# Substitutions in a minibinder against glutaredoxin

The starting design is a 94-residue minibinder that rests its second and third helices against glutaredoxin from Pseudomonadota. All structures and binding outcomes here are computed predictions, and none comes from an assay.

Target: MANIEMYTKATCPYCHRAKALLNSKGAAFLELPIDGDTAKREEMIQRSGRTTVPQIFIDGQHIGGCDDLHALDARGGLDPLLG

Starting design: SMRAEEVADLLADLKRELRKNGQAEVADFLLEVLKKEGTIKALISYLEDYYEHNPGNPKIRELAEEIIKILEKAIEEGSEDEKAFIDYLIRRLQ

Computed backbone of the complex, before any changes:
Amino acid sequence: MANIEMYTKATCPYCHRAKALLNSKGAAFLELPIDGDTAKREEMIQRSGRTTVPQIFIDGQHIGGCDDLHALDARGGLDPLLG
Amino acid sequence: SMRAEEVADLLADLKRELRKNGQAEVADFLLEVLKKEGTIKALISYLEDYYEHNPGNPKIRELAEEIIKILEKAIEEGSEDEKAFIDYLIRRLQ
């Protein structure tokens, strides 16, 4: 069972798109909202080197954002990570 | 209002461009944001993510930025009935 974490904003359409992909594969994930949470936003930046949402981590490995997740899936790399 | 009509027209154009670009689910999420959040600020926040996620699509970027400018002006001027404004957009986009 993969440990999936996603940093999000409530209104983010690309967070919605990333969640839809994971849901389509039956993958559970922990949502980490950064809305109004400076500490959580700084945590995301520290772990990812990125300032935008979403940011996805699978078993501690930084996957990237929405486009990175979809690119990984398109090349067959996502399913093996989901277990 | 005239501003609400203009925003609705631009949002319809944006939804069309998103669908042409394979982002139908992004377009569909707009209605959810309007219904659940119900504020102009939430709509701006939804649009702000477009710039970073569409580096190869200047039309999508330009539409999102144009809508944001109109919405920011609406907040600054304080002349819009926010509930009526959002309700109008929901009706137009359903």

The site centres on the target's C12, P13 and Y14, where a loop runs into a helix. Binder residues V26, F29 and Y46 cover P13, while Q23, H53 and N54 gather around Y14. Salt bridges join binder E25 to target R17 and binder D49 to target K9. Each substitution below is in the binder and is compared with the working design, the best so far.

## Round 1: F29H

Computed binding goes down with F29H. F29 lies against target T11, C12, P13 and H16, whereas the variant cannot be placed reliably. The smaller, more polar ring probably suits this patch less well.

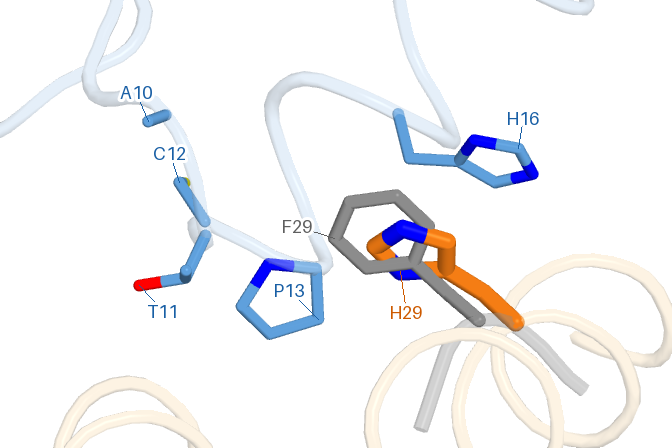
F29H beside target T11, C12, P13 and H16, with the old side chain gray, the new one orange and target residues blue. In every panel, a dashed line is a polar contact in that particular model; the description keeps to bonds found in a majority of the models.

## Round 2: E25D and E52D

E25D and E52D together raise computed binding greatly, and both enter the working design. Each acid shortens by one carbon and keeps its target partner, R17 for D25 and T52 for D52. Target Y14 gains contact with binder D49 and loses packing with Q23. These shifts do not explain so large a gain, and neither substitution can be credited alone.

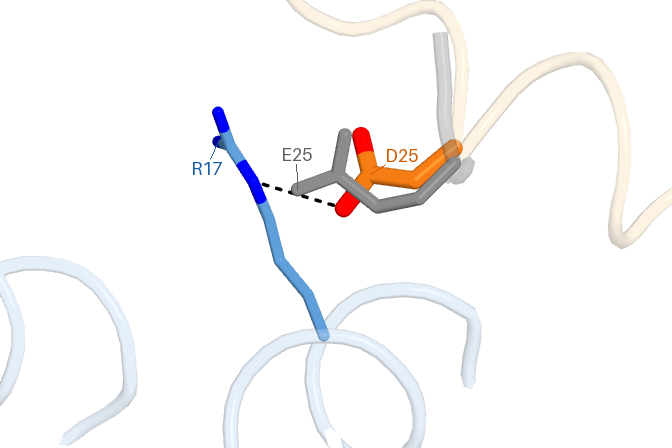
E25D beside target R17.

## Round 3: D49S

D49S is predicted to be deleterious. Serine still touches target Y14 but gives up the salt bridge to K9 and the contact with C12. Binder Q23 and Y50 pack more against Y14, apparently too little to replace the charge pair.

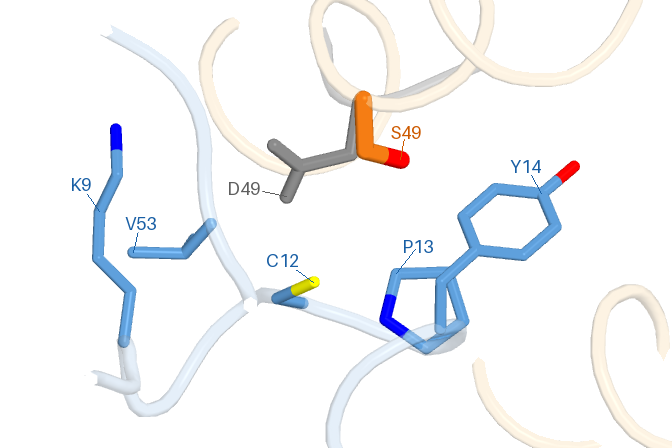
D49S with target K9, C12 and Y14.

## Round 4: Y50V

With Y50V, computed binding goes up, and the valine is carried forward. Both side chains only graze target P13 and Y14 in this background. Packing is lost between binder D25 and target R17, and between binder D49 and target Y14, so the contacts leave the gain unexplained. A compact nonpolar residue may simply fit more easily.

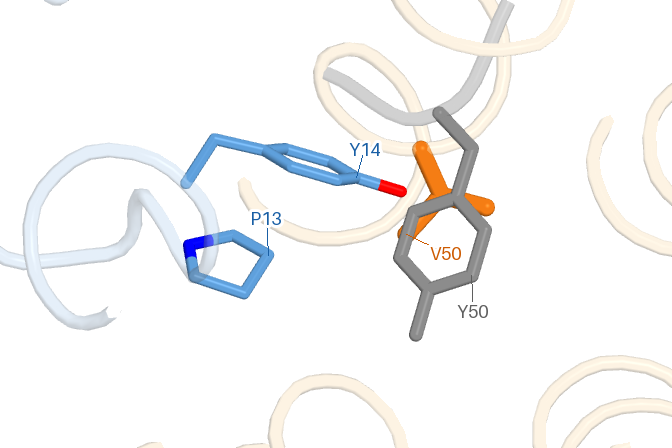
Y50V near target P13 and Y14.

## Round 5: E32K and S45D

The pair E32K and S45D is predicted to be neutral and is not kept. Position 32 hardly reaches target H16 with either charge. D45 stays against target T11 but loses the serine's hydrogen bond, suggesting that this bond is dispensable, unless the substitutions offset each other.

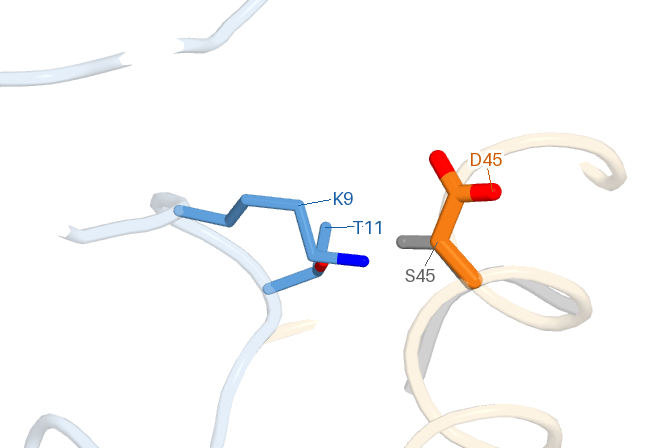
S45D beside target K9 and T11.

## Round 6: D25P

D25P sends computed binding sharply down. Proline touches target R17 but cannot form the aspartate's salt bridge. Lacking a backbone amide hydrogen, it may also disturb the binder's second helix.

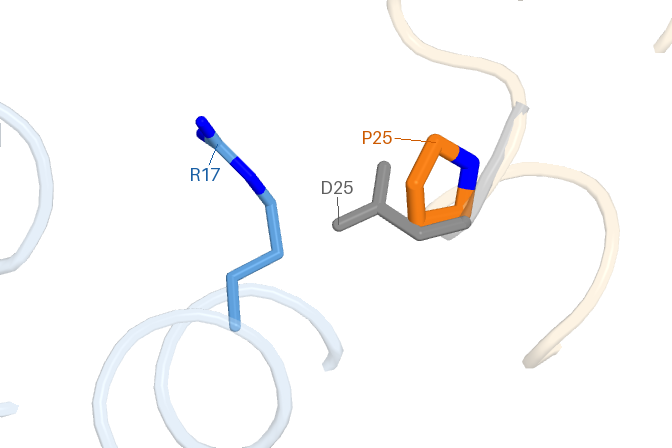
D25P next to target R17.

## Round 7: D49K and V50Y

Combining D49K with V50Y is predicted to be strongly deleterious. No reliable bound arrangement emerges. Lysine puts a positive charge where D49 pairs with target K9, so repulsion is plausible, but the less favorable tyrosine also returns at position 50, and their shares cannot be separated.

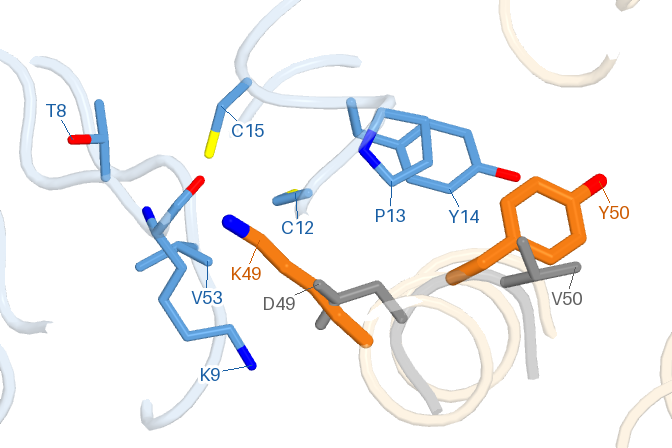
D49K and V50Y laid onto the working design's pose, near target K9, C12, P13 and Y14.

## Round 8: V50R

Computed binding falls steeply with V50R. Valine sits just within reach of target P13 and Y14, while the arginine variant has no dependable placement. Together with round 4, this suggests that large side chains fit poorly here.

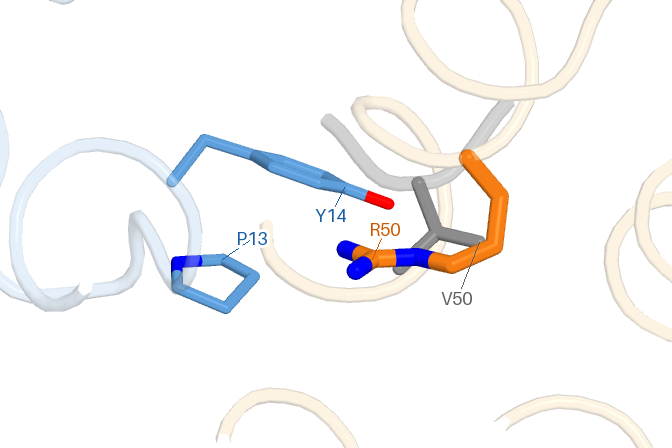
V50R near target P13 and Y14.

## Round 9: E37D

E37D leaves computed binding about the same, and E37 stays. Glutamate skims target A10 and T11, and aspartate skims only T11, as befits a peripheral position.

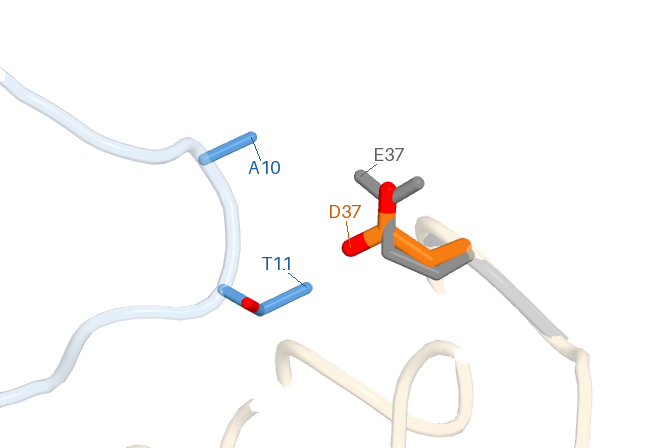
E37D near target A10 and T11.

## Round 10: F29R

F29R brings a large drop in computed binding. Arginine retains contact with target P13 and H16 but loses T11 and C12. A flexible, charged chain seems a poor replacement for a flat hydrophobic face.

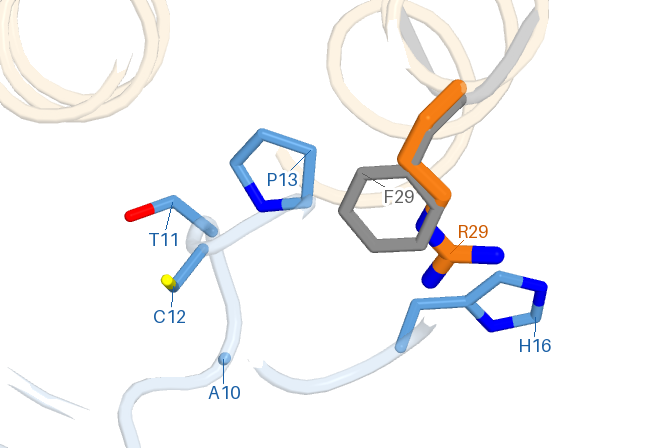
F29R with target T11, C12, P13 and H16.

## Round 11: H53W

The prediction for H53W is strongly deleterious. Tryptophan preserves the packing against target Y14 and the hydrogen bond to the V53 backbone, and adds contact with T52. The contacts do not account for the loss, though the larger ring may be hard to accommodate.

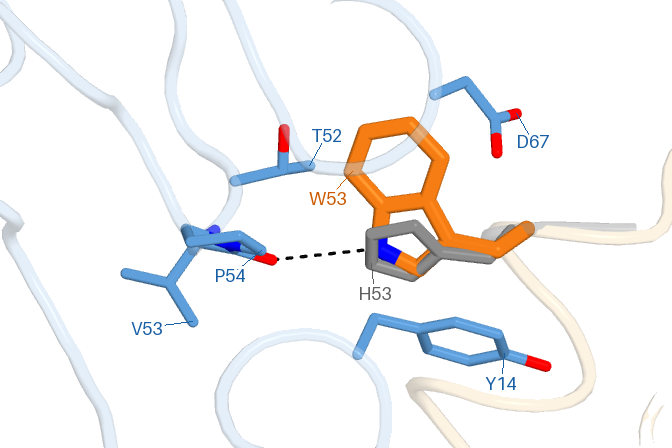
H53W among target Y14, T52 and V53.

## Round 12: F29H

F29H, now in the background of D25, D52 and V50, lowers computed binding greatly. Like arginine, histidine reaches target P13 and H16 but lets go of T11 and C12. Aromatic character alone appears insufficient.

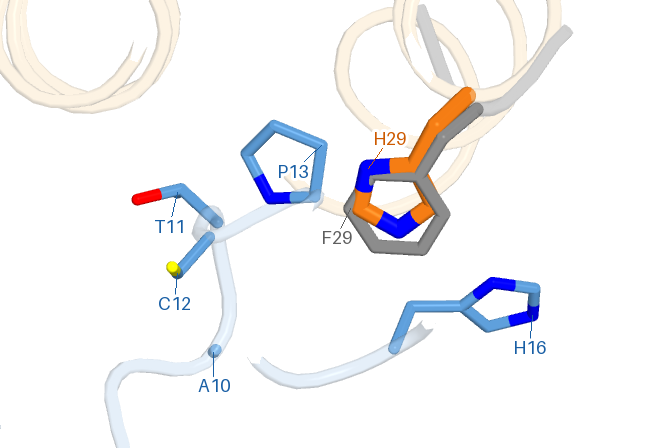
F29H in this background, beside target T11, C12, P13 and H16.

## Round 13: F29L and S45I

Computed binding goes far down with F29L and S45I, and the modelled complex is too uncertain to assign contacts. Leucine lacks the ring's broad face, and isoleucine lacks the hydroxyl that bonds to target T11. Either or both could be responsible.

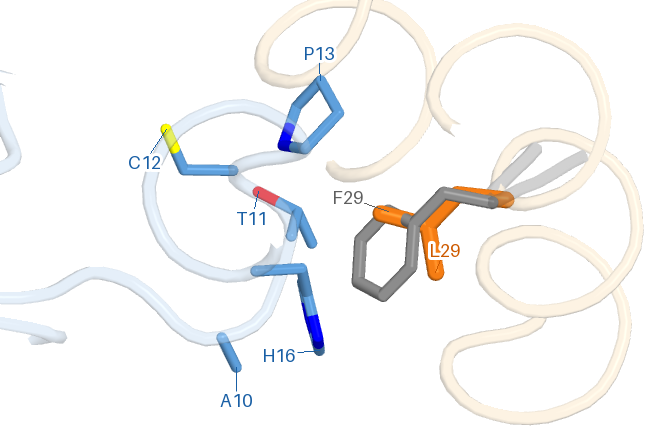
F29L near target T11, C12, P13 and H16.

## Round 14: Q23Y and V33R

Together, Q23Y and V33R are predicted to be highly deleterious. Y23 trades the glutamine's hydrogen bond to target Y14 for one to D67 and lies against Y14 and R17. Binder R33 still touches target T11, and binder D25 regains packing with R17. The lost bond, or a new positive charge near target K9, might outweigh the added contacts.

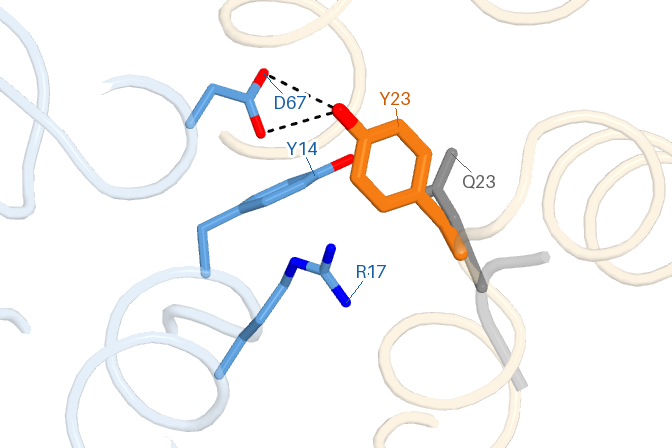
Q23Y with target Y14, R17 and D67.

## Round 15: Q23W and D49H

Q23W with D49H cuts computed binding severely. W23 rests on target Y14 and R17, H49 rests on target C12 and P13, and binder D25 again packs against R17. However, the Q23 hydrogen bond, the D49 salt bridge and the bond from binder H53 to the target V53 backbone all disappear. Extra packing seems unable to replace these polar links.

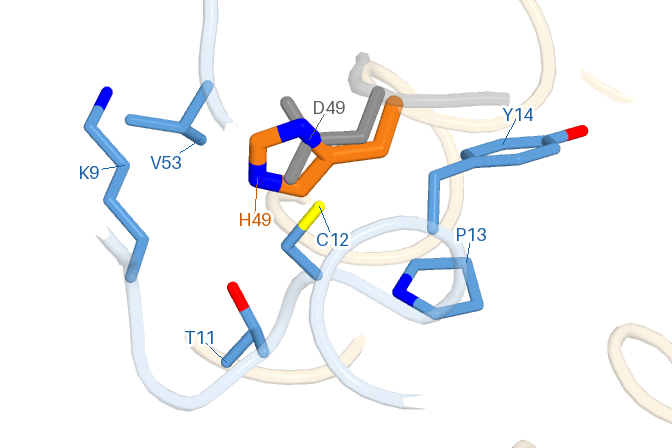
D49H among target K9, C12, P13 and V53.

## Round 16: F29S

F29S is predicted to be very deleterious. Serine barely reaches target P13, leaving most of the phenylalanine's patch uncovered. A new hydrogen bond from binder S45 to target K9 evidently does not compensate.

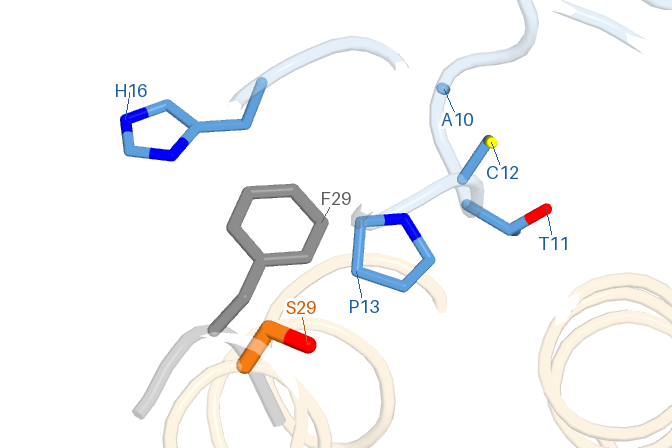
F29S with target T11, C12, P13 and H16.

## Round 17: G22R

Computed binding holds roughly steady with G22R, which is not adopted. Either residue at this loop position scarcely meets target R17, which probably explains the tolerance.

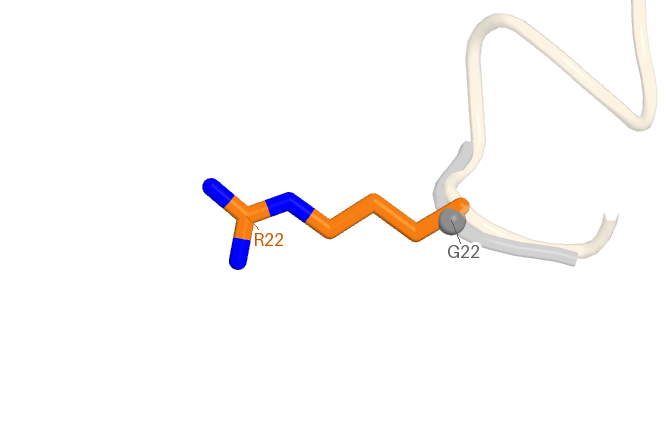
G22R, with no target residue close enough to be drawn.

## The final design

The best design of the series carries E25D, Y50V and E52D, and its computed binding is far above that of the start. Its interface is modelled with confidence.

Final design: SMRAEEVADLLADLKRELRKNGQADVADFLLEVLKKEGTIKALISYLEDVYDHNPGNPKIRELAEEIIKILEKAIEEGSEDEKAFIDYLIRRLQ

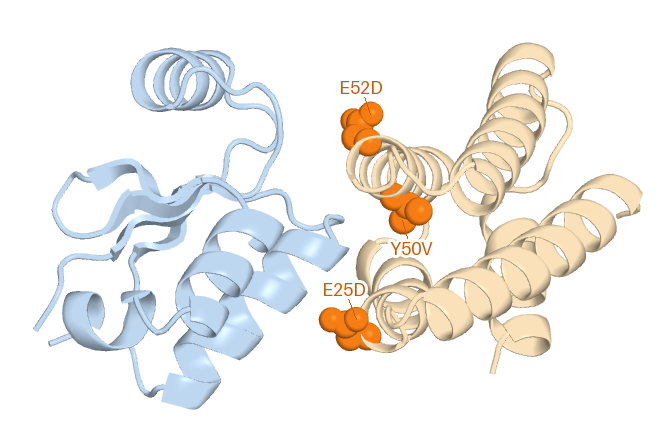
The final complex, with the target pale blue, the binder pale orange and the side chains of D25, V50 and D52 as orange spheres.

## What this target wants from a binder

The predictions favor a hydrophobic centre over target P13, flanked by acids. Binder F29 spans the patch from T11 to H16, supported by V26 and Y46, which are not varied. Histidine, arginine and serine at position 29 all lower computed binding. The favored acids are D25, facing target R17, and D49, facing target K9, and every variant that removes either fares worse. Aspartates at 25 and 52 are preferred over glutamates as a pair.

Around target Y14, the predictions favor moderately sized hydrogen-bonding side chains, namely binder Q23, H53 and the unvaried N54, with compact valine at 50. The evidence for Q23 comes only from paired substitutions. Binder positions 22, 32, 37 and 45 appear tolerant of the neutral changes tried. The choices to avoid are proline at 25, polar replacements at 29, loss of the acid at 49, and bulky side chains at 50 or 53, even when a larger residue adds a contact.